Scientist: The binder covers a stretch of beta strands and the neighbouring helices on a PqqD family peptide modification chaperone from Sphingomonas.

The target sequence is MFVRSPSALWTELDGQFMLMNIENGSYYEMAGIGGAIWQMLETPQSEAELIEAILSRYDVERDQCTRDVRAFLDKLVATHVVTEQPDSAGTTAPPAG

The starting minibinder, 63 residues long, is MSKEEKKIVNKIRKIAYQWGYDPQVYGFGEGLAEAKIRDKEAIKEIADLLIKLQKLVEEEKNQ

Here is the predicted structure of the unmutated complex.
């Protein structure tokens, strides 16, 4: 699960997001699909939920979408603008259910 | 976007350019541009400008 970091200060203008992690100075402007992902992260989202939502709304190929979403999330997690949480349904690594 | 909002956006971007803001978009078409602000005073200035911008946007939504 991915969530917006509480350190991220952001605003939406003209269909774009301007945002910064106020603790480390990572600054972003997000539009298009990137902005759509940021908007969806108002609530916790899994990578799969983000990918499926994008595939349902945009004419993009699944494999490319998967790679791009992963790269996007990895960047935002690395700069602490997004936080990755363990899936609350499982308490151990793979699908313990 | 109002004239006041444009002025604030331009101030934020002017600071961000000093710290490596690259308007190129990666991935999802026009999806992402970034900079790394390494100066605490610059971070505070952008943060204050973002808060001011939030208030203006919120006031417009309430009308």
């Amino acid at each position: 699960m991915f969530v917006r970091s509480p350190s991220a200060l952001w605003t939406e203008l003209d269909g774009q997001f301007m945002l910064m992690n106020i603790e480390n100075g990572s600054y972003y402007e997000m539009a298009g699909i990137g902005g759509a992902i940021w908007q969806m992260l108002e609530t916790p989202q899994s990578e799969a939920e983000l990918i499926e939502a994008i595939l349902s709304r945009y004419d993009v190929e699944r494999d490319q979408c998967t790679r791009d979403v992963r790269a996007f999330l990895d960047k935002l997690v690395a700069t602490h603008v997004v936080t990755e949480q363990p899936d609350s349904a499982g308490t151990t690594a793979p699908p313990a259910g | 976007m109002s004239k006041e909002e444009k002025k604030i956006v331009n101030k934020i971007r002017k600071i961000a350019y000093q710290w490596g803001y690259d308007p190129q978009v990666y991935g999802f078409g026009e999806g992402l541009a970034e900079a790394k602000i390494r100066d605490k005073e610059a971070i505070k200035e952008i943060a204050d400008l973002l808060i001011k911008l939030q208030k203006l946007v919120e006031e417009e939504k309430n009308q």

How do they fit together?

Colleague: Every structure and binding change here is a computational prediction, not an observation. The binder's short strand pairs with the target backbone at Tyr27 and Glu29. Its helices cover target Leu9, Leu13, Met18, Met20 and Tyr27, while a loop reaches target Ile33, Ile37 and Phe72. Each step starts from the running best, and only improvements carry forward.

Scientist: What happens with binder Phe28 to Gly, Leu32 to Asn and Ala33 to Tyr?

Colleague: The design is predicted to bind about as well as the start, which stays the running best. Positions 28 and 32 give up their hydrophobic contacts, but binder Val25 moves onto target Phe72, and binder Tyr26 onto target Ile33 and Ile37, perhaps compensating.

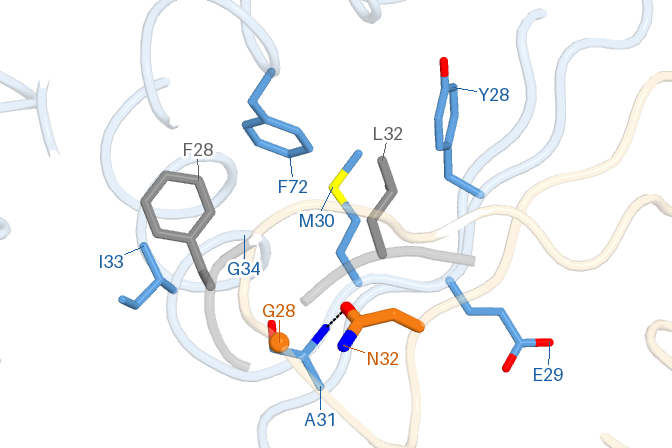
Leu32 to Asn and Phe28 to Gly near target Ala31, Ile33 and Phe72, with old side chains gray, new ones orange and target residues blue. The close-ups each come from a single predicted structure, whose polar contacts are dashed; some don't hold up in repeat predictions, and the text doesn't count them.

Scientist: And Tyr21 to Arg?

Colleague: Predicted binding is essentially unchanged, so Tyr21 stays. The tyrosine lies against target Tyr27 and Glu29 and hydrogen bonds to the latter. Arginine forms a salt bridge with that glutamate instead, apparently an even trade.

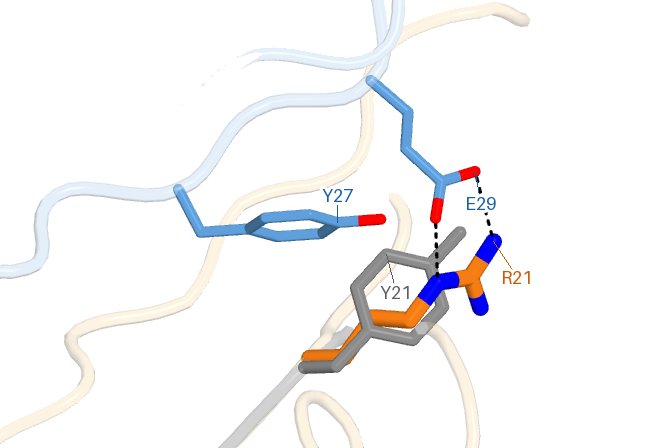
Tyr21 to Arg beside target Tyr27 and Glu29.

Scientist: What about Phe28 to Met, Lys36 to Pro and Leu50 to Phe?

Colleague: That combination is predicted to bind worse. Binder Phe50 reaches more target residues, but nearby Ile51 loses target Leu9. Proline removes the hydrogen bond to target Ser26 and generally suits strands poorly. No single mutation can be blamed.

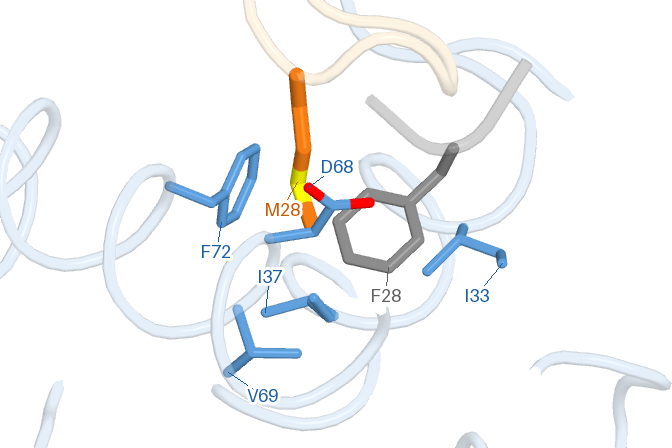
Phe28 to Met near target Ile33 and Phe72, with the old binder overlaid on the new pose.

Scientist: Leu32 to Gln, Lys36 to Glu and Gln54 to Lys?

Colleague: This design is also predicted to bind worse. Position 32 lets go of target Tyr28 and Met30, and position 36 loses its bond to target Ser26. Position 54 keeps its contacts, so the other two seem likelier causes.

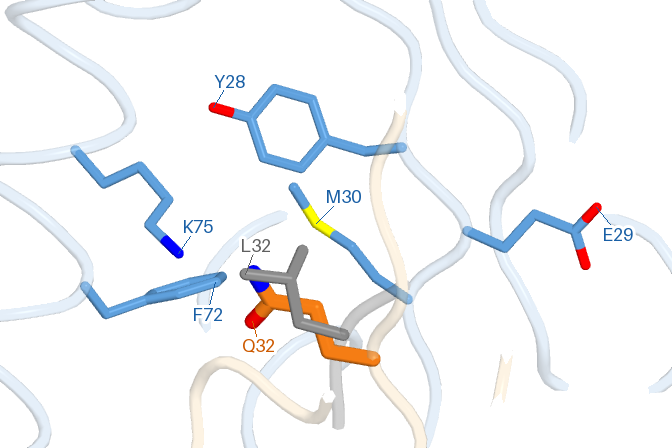
Leu32 to Gln near target Tyr28, Met30 and Phe72.

Scientist: What does Gly27 to Phe do?

Colleague: It is predicted to bind better and becomes the running best. Glycine only grazes target Asp68, whereas the ring rests against target Ile33, Gly34, Ile37, Asp68 and Phe72. Covering this largely hydrophobic helical patch probably explains the gain.

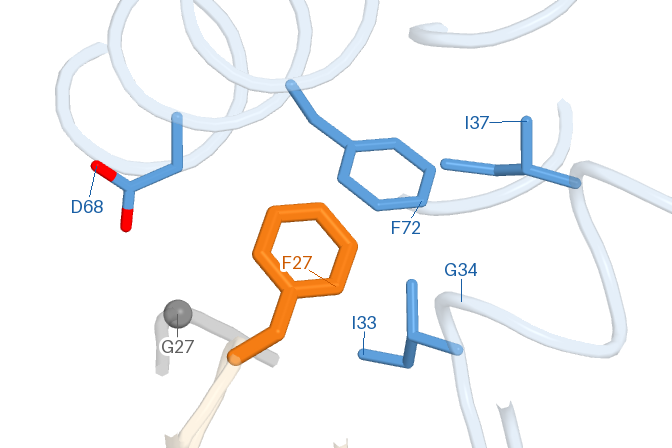
Gly27 to Phe among target Ile33, Ile37 and Phe72.

Scientist: And Arg13 to Glu?

Colleague: Against the new running best, it is predicted to bind worse. A salt bridge with target Glu29 gives way to two neighbouring negative charges, which likely repel. Binder Phe27 also loses part of its patch.

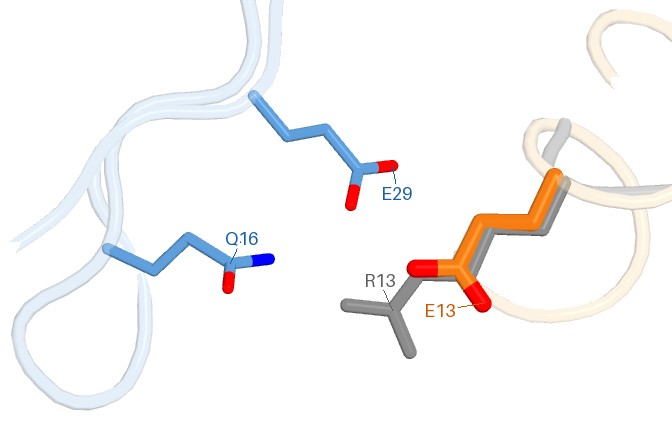
Arg13 to Glu near target Gln16 and Glu29.

Scientist: How about Val9 to Ala, Leu32 to Asn and Glu34 to Tyr?

Colleague: Together they are predicted to bind worse. Binder Ala9 still touches target Met18, but position 32 leaves target Phe72, and position 34 exchanges its salt bridge with target Lys75 for broader packing. This step cannot separate those effects.

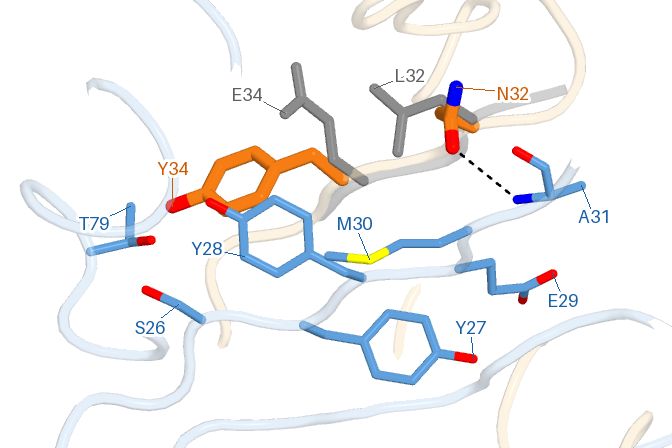
Glu34 to Tyr and Leu32 to Asn near target Tyr28, Met30 and Ala31.

Scientist: Ala33 to Tyr, Glu34 to Tyr and Glu41 to Lys?

Colleague: Again the prediction is worse binding. The bridge to target Lys75 goes, and binder Tyr21 loses target Tyr27 and Glu29, both touched by the new Tyr33, suggesting competition for space. Position 41 makes no lasting contact either way.

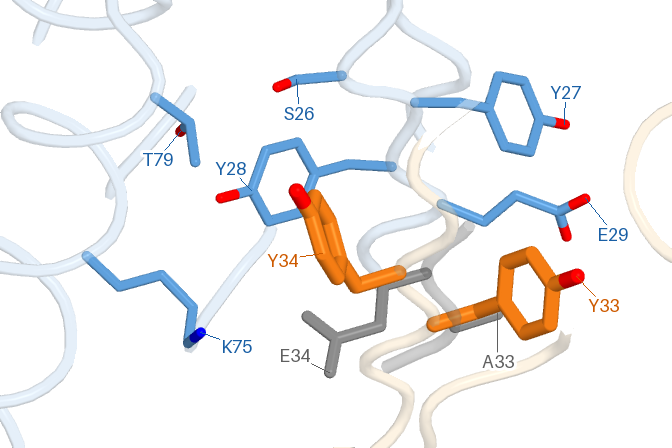
Glu34 to Tyr and Ala33 to Tyr near target Tyr27, Glu29 and Lys75.

Scientist: What of Met1 to Pro, Leu32 to Asn and Glu34 to Tyr?

Colleague: This set is predicted to bind worse. Binder Pro1 adds contact with target Asp14, and binder Asn32 trades hydrophobic packing for a hydrogen bond to the backbone of target Ala31. The missing bridge to target Lys75 is again a suspect.

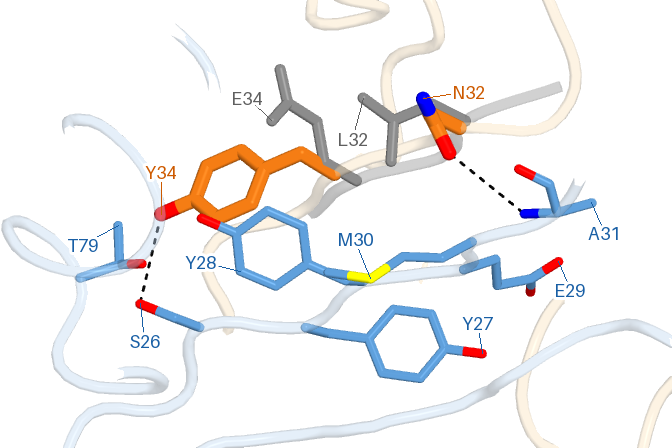
Glu34 to Tyr and Leu32 to Asn near target Ser26, Ala31 and Thr79.

Scientist: And Ile43 to Phe?

Colleague: It is predicted to bind far worse. Isoleucine sits against target Met20, Ile22 and Gly25, and the ring adds target Glu23 and Asn24. It may be too bulky for this loop, since binder Lys36 also loses its bond to target Ser26, though the contacts hardly explain so large a drop.

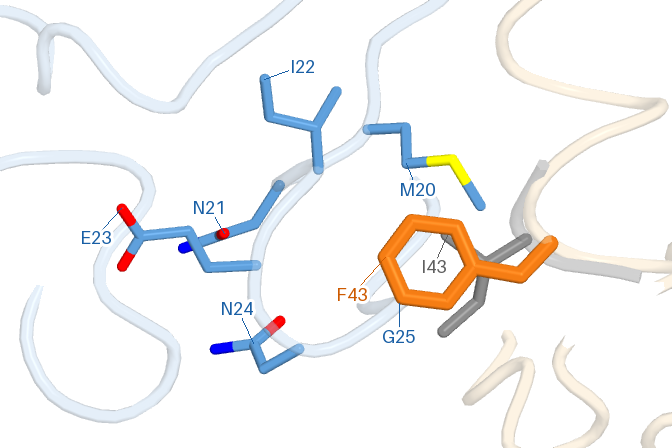
Ile43 to Phe beside target Met20 through Gly25.

Scientist: What does Glu34 to Tyr do alone?

Colleague: Alone, it is predicted to bind worse. Tyrosine touches target Ser26, Tyr28, Lys75 and Thr79, but the salt bridge disappears, as do binder Tyr21's contacts. Pairing charges seems more valuable here than covering surface.

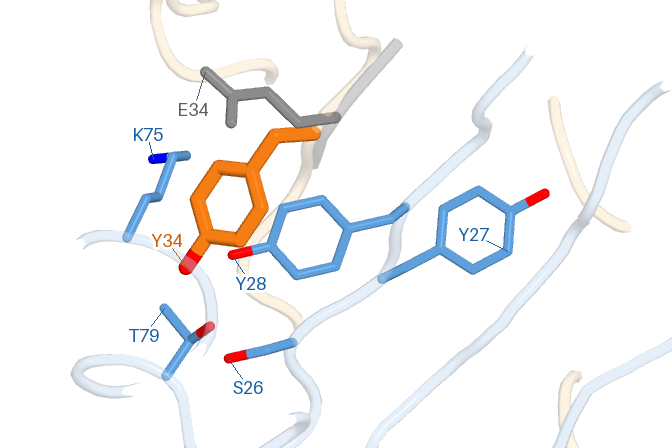
Glu34 to Tyr near target Tyr28, Lys75 and Thr79.

Scientist: Ala16 to Met, Phe28 to Lys and Leu50 to Gln?

Colleague: The result is predicted to bind far worse. Position 16 keeps target Tyr27, but position 28 loses target Ile33, Cys65 and Asp68. Binder Gln50 gains hydrogen bonds to the target backbone while no longer packing against target Met18. Polar groups plausibly suit these greasy sites poorly, although none is changed alone.

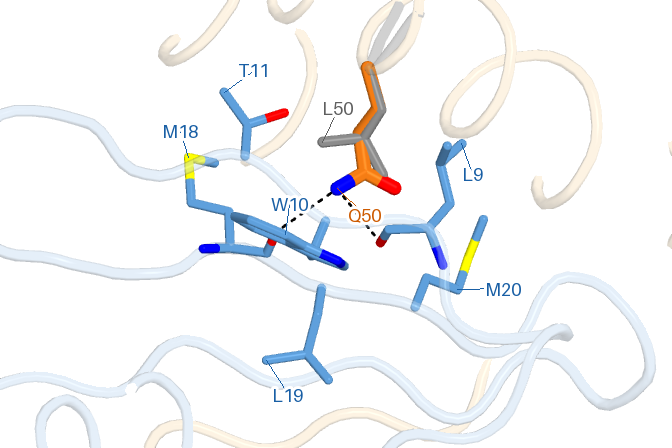
Leu50 to Gln near target Leu9 and Met18.

Scientist: How about Ile12 to Tyr, Ile46 to Leu and Val57 to Arg?

Colleague: That variant is predicted to bind far worse, and its placement is too uncertain to describe new contacts. The original isoleucines cover target Met18, Met20 and Tyr27, so disturbed packing is possible, but that is a guess.

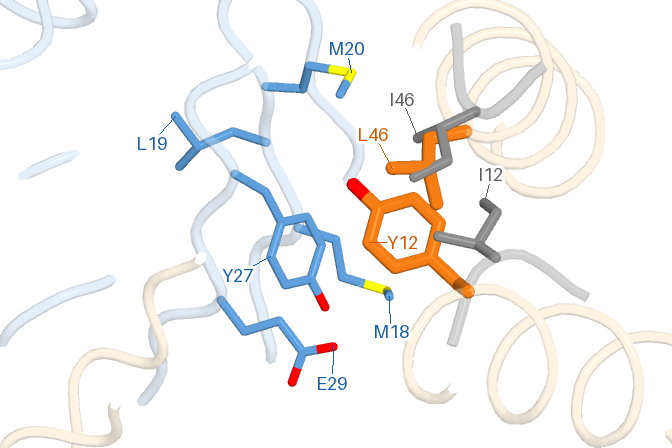
Ile12 to Tyr and Ile46 to Leu with target Met18, Met20 and Tyr27.

Scientist: Met1 to Pro, Glu5 to Gln and Leu32 to Asn?

Colleague: This design is predicted to bind better, and all three join Phe27 in the running best. Positions 1 and 5 keep target Leu13, with proline adding target Asp14. Binder Asn32 leaves target Met30 and Phe72 to bond with the backbone of target Ala31. Removing a negative charge at position 5 might help near that aspartate, but no mutation earns the credit alone.

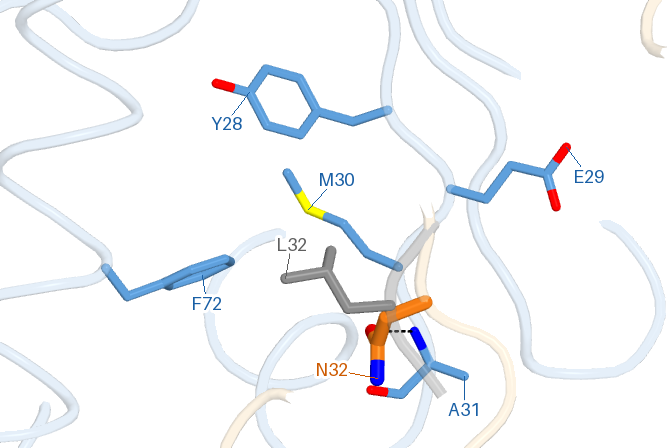
Leu32 to Asn near target Met30, Ala31 and Phe72.

Scientist: And Tyr21 to Arg, Ile46 to Leu and Leu50 to Ala?

Colleague: Far worse binding is predicted. Binder Arg21 finds no stable partner this time, Leu46 only brushes target Met20, and binder Ile43 loses that methionine. Although Ala50 still reaches the target, the second helix's hydrophobic face probably fits less snugly.

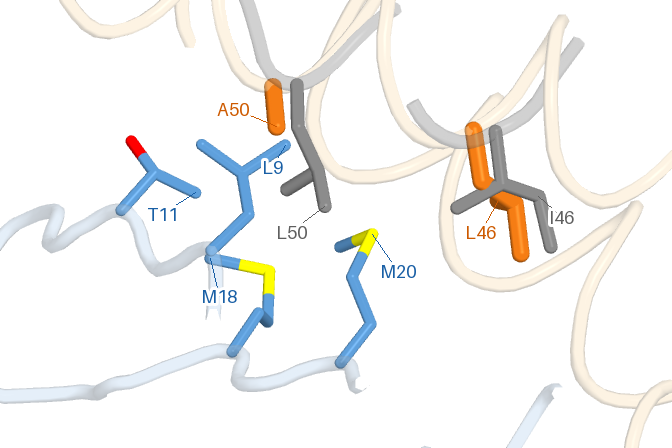
Leu50 to Ala and Ile46 to Leu near target Leu9, Met18 and Met20.

Scientist: What about Ala33 to Tyr alone?

Colleague: It is predicted to bind far worse. Both residues touch target Glu29 and pair with its backbone, so the contacts offer no explanation. The same mutation was part of the neutral first step, suggesting its cost depends on its neighbours.

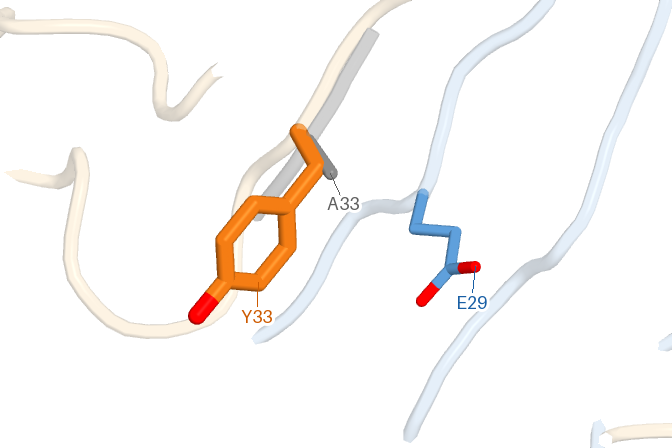
Ala33 to Tyr beside target Glu29.

Scientist: Which design comes out best overall?

Colleague: The one carrying Met1 to Pro, Glu5 to Gln, Gly27 to Phe and Leu32 to Asn. It is predicted to bind far better than the start, with a confidently modelled interface.

Its sequence is PSKEQKKIVNKIRKIAYQWGYDPQVYFFGEGNAEAKIRDKEAIKEIADLLIKLQKLVEEEKNQ

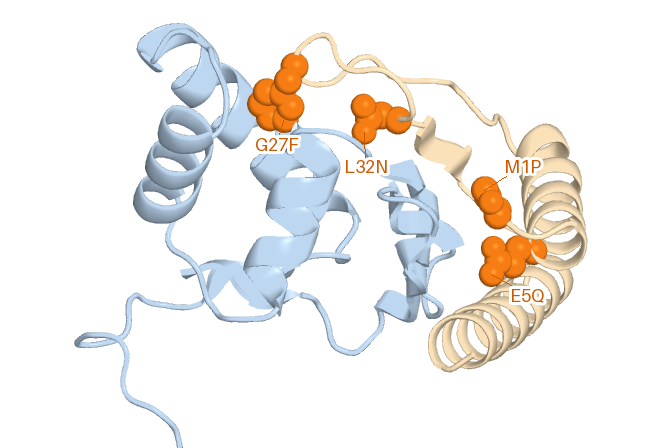
The whole final complex, with the target pale blue, the binder pale orange and side chains that differ from the start as orange spheres.

Scientist: So what does this target want from a binder?

Colleague: The predictions favor a paired strand flanked by fitted hydrophobic side chains. Binder Phe27 covers the target's helical patch, while aliphatic Ile12, Ile43, Ile46 and Leu50 cover the sheet around target Met18 and Met20. They also favor complementary charges: binder Arg13 for target Glu29, and binder Glu34 for target Lys75. Binder Lys36 supplies hydrogen bonds, and Pro1, Gln5 and Asn32 are supported only as a group. Keep binder position 33 small, and avoid a ring at 43, a negative charge at 13, or trading the salt bridge at 34 for bulk.